Fitting a helical minibinder to a periplasmic heavy metal sensor

The site poses a problem of mixed chemistry: its helices display greasy methionine, valine, leucine and phenylalanine side chains among lysines and arginines, so a binder has to cover nonpolar surface while accommodating positive charge. The target is a periplasmic heavy metal sensor from Pseudomonadota, and the binder is a 66-residue minibinder with two helices joined by an acidic loop.

Target sequence: MKPWIKKTLMGIFGASIAVGGLTACSSSNHHHRGPMSAEKMAEVRGKVVERVSSKLDLNEAQKAKLNVLADKMEAQRTAFVGKTADPRAEMQAIVAGEKFDRARAQTLLDEKTRAVQTSSPEVINALADFYDSLNPEQQHKVRELMQRRKGWMARG

Starting binder: DESPERVARVIAAVTIEIEILAGVLELIIDDDDDDDDEDEVDGIEYAIKQMEDGASFITEIPSYLK

Backbone model:
Amino acid sequence: MKPWIKKTLMGIFGASIAVGGLTACSSSNHHHRGPMSAEKMAEVRGKVVERVSSKLDLNEAQKAKLNVLADKMEAQRTAFVGKTADPRAEMQAIVAGEKFDRARAQTLLDEKTRAVQTSSPEVINALADFYDSLNPEQQHKVRELMQRRKGWMARG
Amino acid sequence: DESPERVARVIAAVTIEIEILAGVLELIIDDDDDDDDEDEVDGIEYAIKQMEDGASFITEIPSYLK
Repeated sequence: MKPWIKKTLMGIFGASIAVGGLTACSSSNHHHRGPMSAEKMAEVRGKVVERVSSKLDLNEAQKAKLNVLADKMEAQRTAFVGKTADPRAEMQAIVAGEKFDRARAQTLLDEKTRAVQTSSPEVINALADFYDSLNPEQQHKVRELMQRRKGWMARG
Repeated sequence: DESPERVARVIAAVTIEIEILAGVLELIIDDDDDDDDEDEVDGIEYAIKQMEDGASFITEIPSYLK
């Protein structure tokens, strides 16, 4: 495994929280540096689905289920993040006055938790539908990938 | 009540999506020529960062409400 994948995984809470907005700004990419718009993310999602489909030897029906899973995951992320991708702005609004705005904080917390609670069953169902559509050889490839990671999600 | 248990369940769900994205990232990087994957890698890393930032936010808020 490449070392920087481990850094990304290790940074799920710690590095991202600690360096919120202070992440190294230099990008070494040679491509256009447009913002990550909804349209760009959709185009990239299509490329990812094609690559996963190739790696797992998916047929068209299985690929369609993978696309549904990708759609549900993107919908969950969008609903969870909301209209602004900057949590510092959300926190700044809570502390903009002389007192901590408890009502605003509770409303934002409830909105984000409801967004995930509403979307989580759809993601899980789409993941299950996709996995169940795989034949034994394809399922073996998925298990092999999971074993190489050794950091797969614990079932709840 | 609505904060601790609800937040924990939400963090678990967010972690599931992060782990799926991280697994896909590993699949793309490990097996292909690195030259053609930059857009896919950037998009996945951006999505992971968004989920991580949101998780940090909802973890922080309950500490201020108690």

All structures and effects on binding here are computational calls from modelled interfaces, and none is measured. Each variant is built on and compared with the reference, the best design up to that point. Every replacement is in the binder.

Together, E17N and E60D are predicted to make the binder much less sticky. In the reference, Glu17 rests against target Met73 and hydrogen-bonds to Gln76, while Glu60 only grazes target Met91. The variant cannot be placed reliably. The shorter asparagine may fall short of Gln76, but the two replacements cannot be separated.

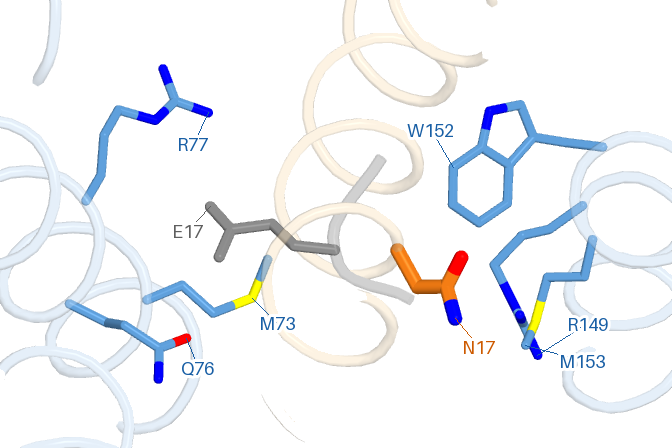
E17N near target Met73, Gln76 and Arg77, with the old side chain gray, the new one orange and target residues blue. The close-ups each come from a single predicted structure, whose polar contacts are dashed; the discussion ignores those that don't recur across predictions.

The E38N and S56I replacements sharply reduce predicted affinity, leaving the binding mode uncertain. Binder Glu38 has no lasting partner and Ser56 merely brushes target Phe13, so the original contacts do not explain the loss.

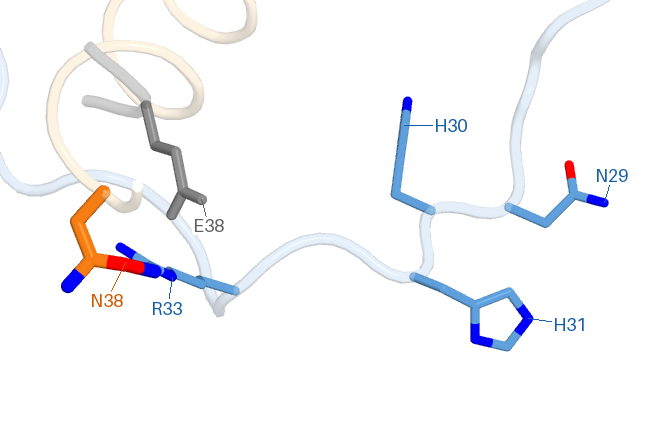
E38N with target Asn29, His30, His31 and Arg33.

When G43V is applied, contact with the target should weaken greatly. Gly43, on the binder's second helix, lies just within reach of target Met36 and Val44. No dependable complex emerges with valine. Its branched side chain may crowd a close approach between the chains, and it is also a modest helix former.

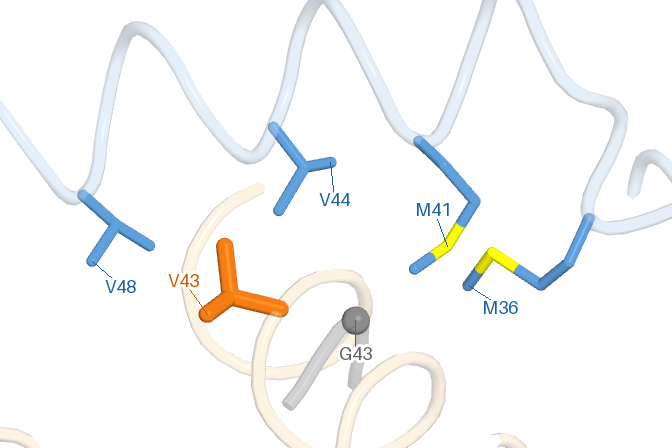
G43V laid onto the earlier design's pose, with target Met36, Met41, Val44 and Val48.

Between the reference and the variant with L27K and I28A, the predicted better binder is the reference, by far. On the binder's first helix, Leu27 leans on target Val52 and Lys55, and Ile28 on Val48 and Arg51. The variant finds no convincing placement, plausibly because it brings positive charge to a basic patch while removing nonpolar bulk.

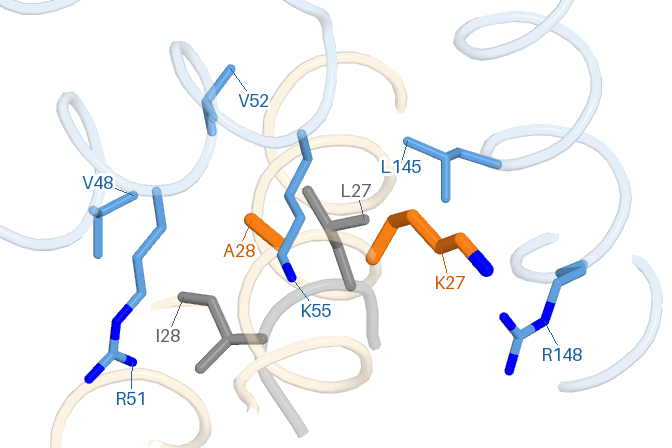
L27K and I28A with target Val48, Arg51, Val52 and Lys55.

Combining E60H and I61V renders the binder far less sticky in the prediction, with no trustworthy arrangement of the complex. Glu60 is marginal beside target Met91, whereas Ile61 sits against Ala105 and Leu109. Valine may underfill that space, although both failed pairs that alter Glu60 leave its role open too.

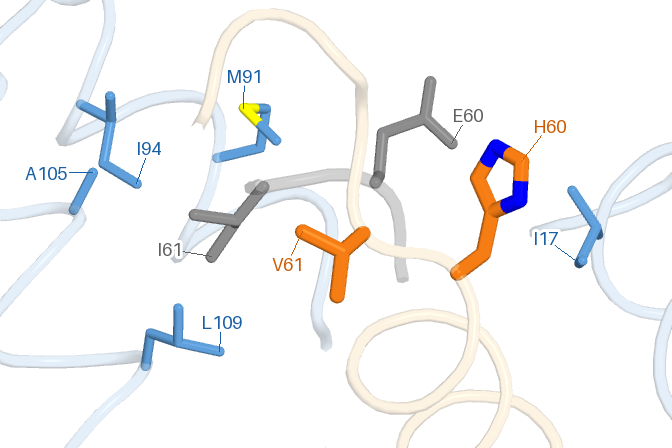
I61V and E60H laid onto the earlier design's pose, with target Met91, Ile94, Ala105 and Leu109.

The I29R and E52F replacements are about neutral for computed affinity. Ile29's faint touch on target Ile5 and Glu52's hydrogen bond to target Ser16 disappear, and neither new side chain finds a regular partner. Binder Arg6 also loses its salt bridge to target Asp110. These interactions appear dispensable, and the starting design remains the reference.

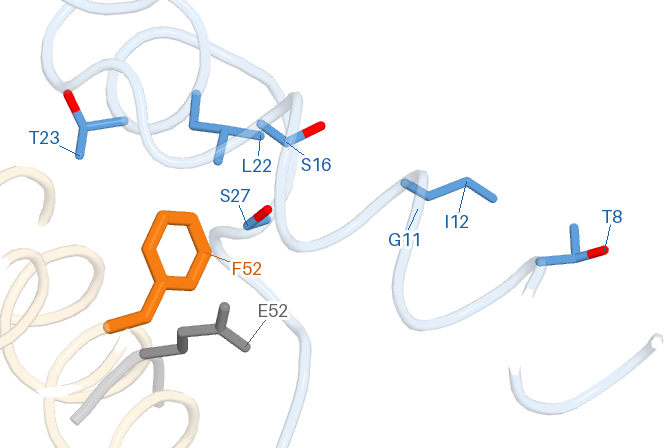
E52F with target Thr8, Ile12 and Ser16.

With T15V, binding should persist essentially unchanged. Neither threonine nor valine engages the target from this first-helix position, so removing the hydroxyl has little to act on. The salt bridge from binder Arg6 to target Asp110 again drops out at no evident cost.

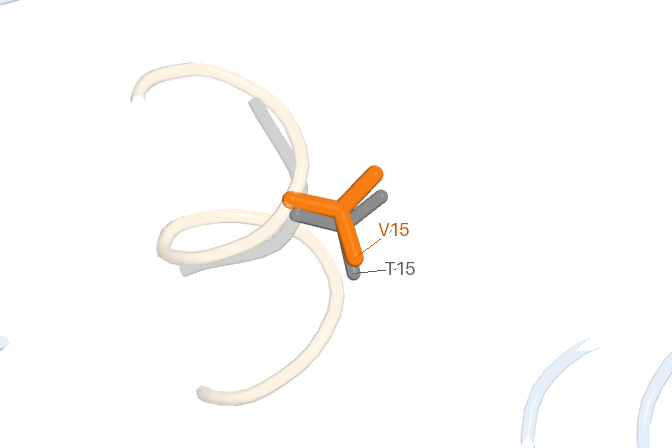
T15V, with no target residue close enough to be drawn.

Of the reference and the E40L variant, the variant is the better predicted binder. Glu40, early in the second helix, lies against target Lys47 and Val48 and forms a salt bridge with Arg51. Leucine gives up that bridge, keeps the other neighbours and adds Val44. Covering valines and the hydrocarbon stem of a lysine is apparently worth more here than pairing charges. This variant becomes the reference.

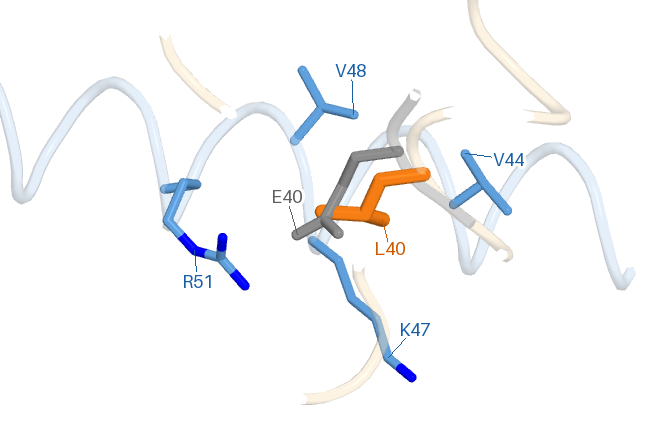
E40L with target Val44, Lys47, Val48 and Arg51.

D53S leaves the modelled binder no more or less sticky. Aspartate and serine both rest on target Pro87, which suggests that this contact does not need a charge. The reference keeps Asp53.

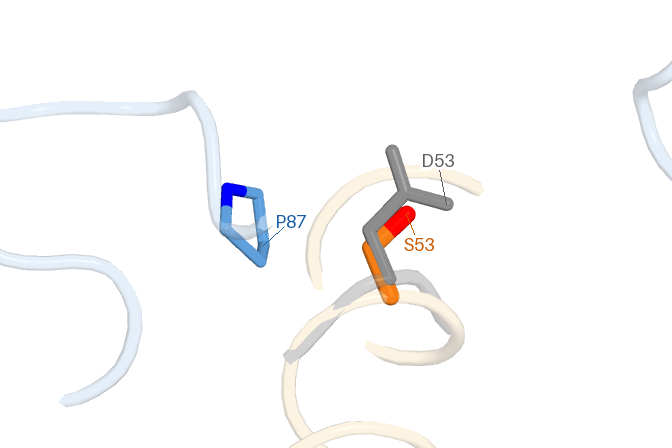
D53S with target Pro87.

The E26Y replacement has little effect on predicted affinity. Glu26 only skims target Arg149 in the reference, and tyrosine settles against it more fully. An aromatic ring suits an arginine neighbour, but it may simply offset the lost charge attraction, and Glu26 stays.

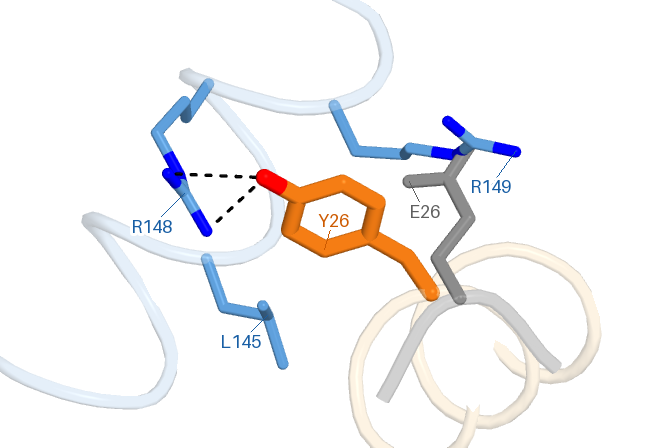
E26Y with target Leu145, Arg148 and Arg149.

When E17I and Q50Y are applied, binding is expected to weaken severely, and the binder's placement becomes unreliable. Glu17 hydrogen-bonds to target Gln76, and Gln50 hydrogen-bonds to target Arg77 while lying along it and Val81. Isoleucine cannot make such a bond, and tyrosine has a very different shape from glutamine. Both asparagine and isoleucine at position 17 thus accompany large losses, hinting at a need for a long polar side chain, though neither is tested alone.

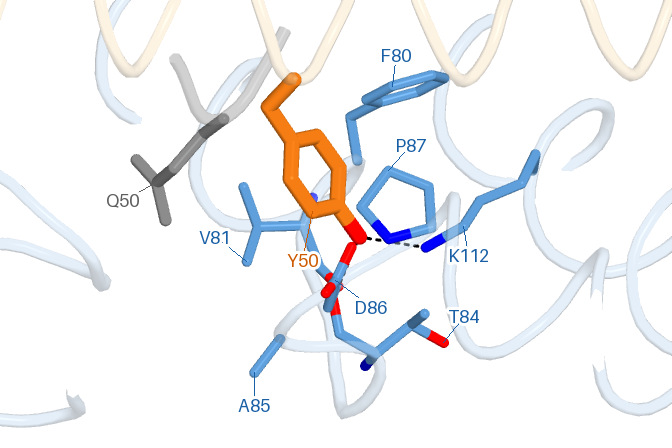
Q50Y with target Phe80, Val81, Thr84 and Pro87.

Between the reference and the E19K variant, the prediction favors neither. Glu19 has no consistent partner in this reference, while lysine reaches target Trp152. Lysine can lie favorably along an aromatic ring, but this contact near the target's end seems to add little and is not retained.

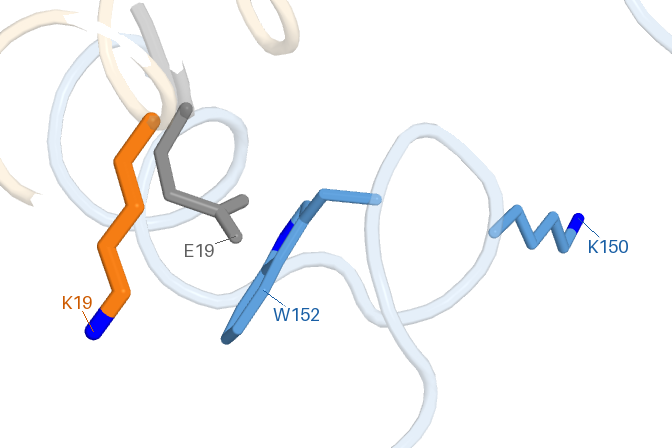
E19K with target Lys150 and Trp152.

D36E is predicted to leave the binder about as sticky as before. This loop position holds no persistent contact with either acid. Binder Asp31 gains a salt bridge to target Lys55, without enough effect to displace the reference.

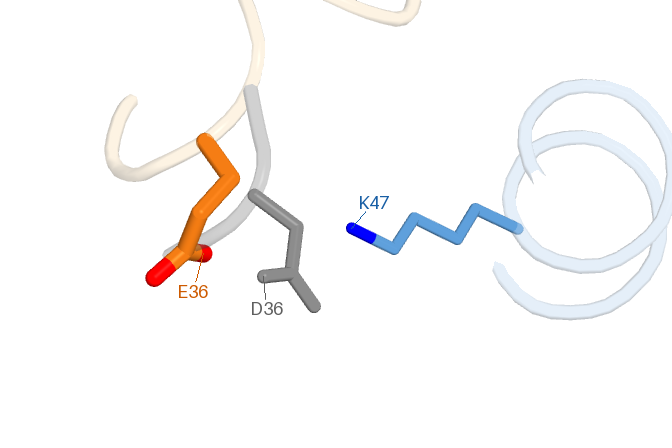
D36E with target Lys47.

The A13K and A22R replacements enhance predicted affinity. Ala13 only just reaches target Gln76, Val116 and Ser120, whereas lysine lies against Val116 and Ser120, probably using its long hydrocarbon stem. Ala22 has no partner, and arginine meets target Arg149 despite their like charges. Binder Ile61 meanwhile slips off target Ala105 and Leu109. The gain belongs to the pair, and both replacements enter the reference.

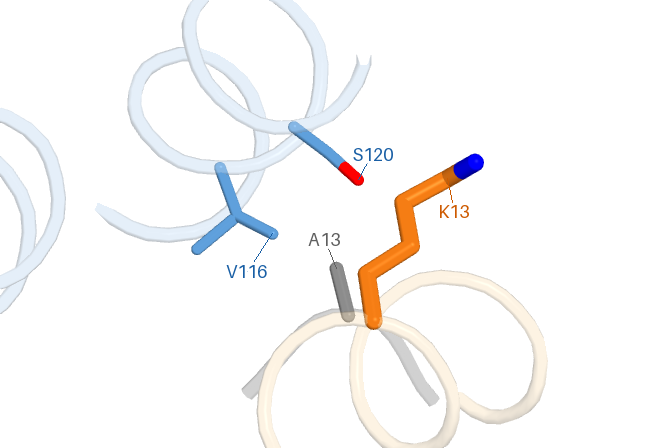
A13K with target Val116 and Ser120.

With D37A and G54Q, contact with the target should strengthen. Alanine abandons Asp37's salt bridge to target Arg51. Where Gly54 hardly reaches target Phe80, glutamine lies over Phe80 and Val81 and hydrogen-bonds to Lys112 and the backbone of Thr84. Binder Leu40 also picks up target Val44, and Phe57 picks up Pro87 and Glu90, while Pro62 leaves Leu109. Glutamine's combination of nonpolar stem and polar tip is a plausible source of the gain, but it is not isolated. Both replacements are carried forward.

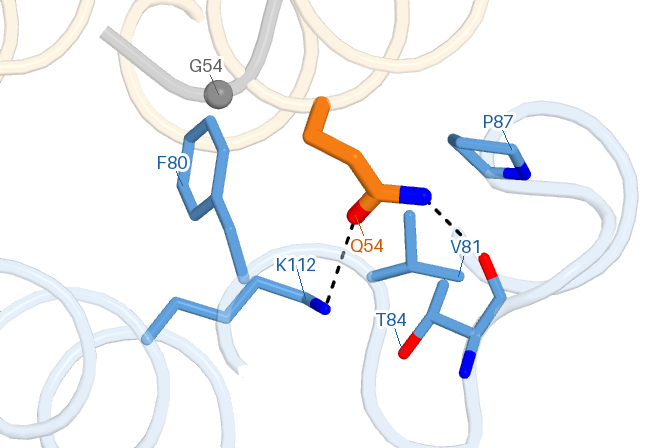
G54Q with target Phe80, Val81, Thr84 and Lys112.

Of the reference and the F57L variant, neither is clearly the better predicted binder. Phe57 occupies a pocket lined by target Pro87, Glu90, Met91, Ile94, Leu108 and Lys112, and leucine keeps these except Ile94 and Lys112. Binder Ile61 gains target Leu108, while Met51 loses Phe80. The pocket seems to accept a smaller hydrophobe, but the reference retains Phe57.

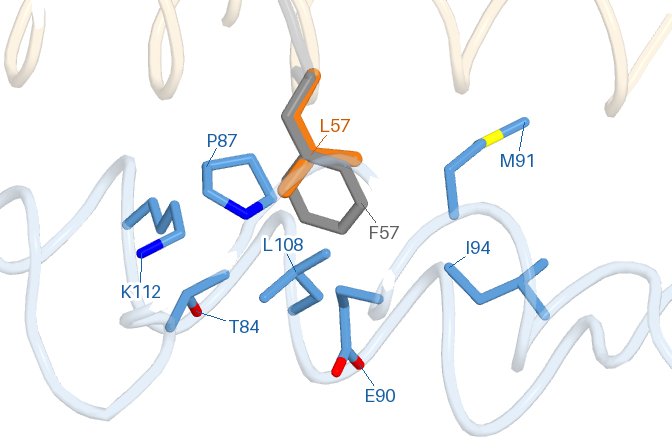
F57L with target Pro87, Glu90, Met91, Ile94, Leu108 and Lys112.

Pairing L27I with F57L leaves computed stickiness about level. Isoleucine preserves Leu27's contacts with target Lys55 and Leu145 and adds Val52, and Leu57 behaves as it does alone. Elsewhere, binder Asp36 meets target Lys47 and Pro62 regains Leu109, while Tyr46 loses Met36. Position 27 appears to tolerate another hydrophobe of the same size. The reference stands.

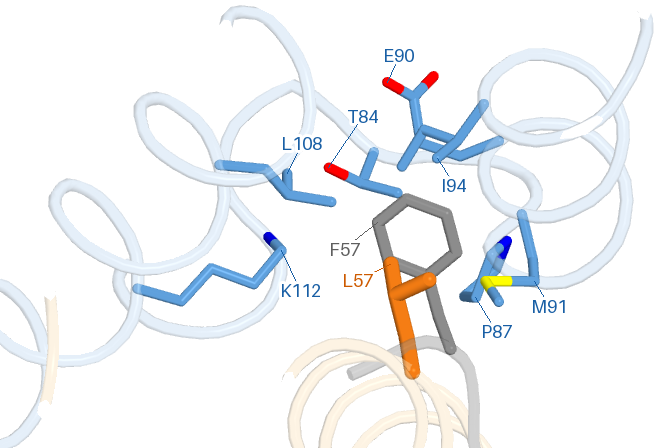
F57L with target Pro87, Met91, Ile94 and Leu108.

The best design overall carries A13K, A22R, D37A, E40L and G54Q. It is predicted to bind far better than the start, with a confidently modelled interface.

Final binder: DESPERVARVIAKVTIEIEILRGVLELIIDDDDDDDAEDLVDGIEYAIKQMEDQASFITEIPSYLK

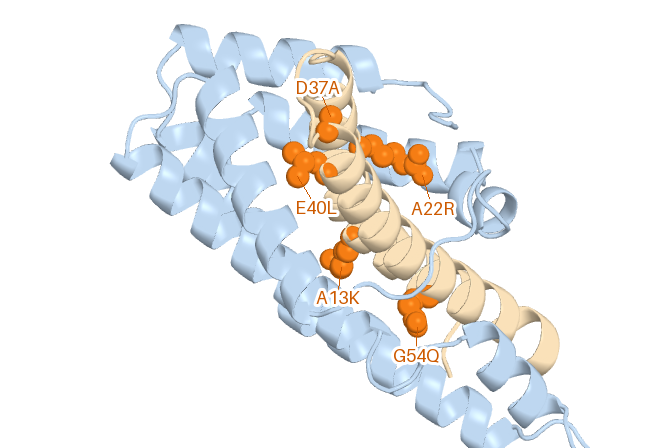
The whole final complex, with the target pale blue, the binder pale orange and side chains that differ from the start shown as orange spheres.

The predictions favor nonpolar coverage along both binder helices. On the first, Val10 and Val14 cover target Val116, Ile20 and Leu21 cover Met73, and Leu27 and Ile28 meet Lys55 and Arg51. On the second, leucine is preferred to glutamate at position 40, against target Val44 and Val48. Met51 and Ile58 cover target Phe80, phenylalanine or leucine at 57 fills the pocket by Met91 and Leu108, and Ile61 lies against Leu109.

Long polar side chains appear to suit the places where packing and hydrogen bonding go together: binder Glu17 at target Gln76, Gln50 at Arg77, and Gln54 at Thr84 and Lys112. Lys13 adds packing against target Val116. The evidence for all of these comes from paired replacements. Acids in and around the binder's loop complement target Lys40, Lys47 and Arg51, yet individual salt bridges often look expendable.

The predictions argue most directly against valine in place of Gly43. With less certainty about the responsible residue, they also disfavor shortening Glu17 or making it nonpolar, putting tyrosine at 50, trading the hydrophobes at 27 and 28 for charge and less bulk, and altering Glu60 along with Ile61. Even positions with little contact, such as 38 and 56, cannot be assumed free to change.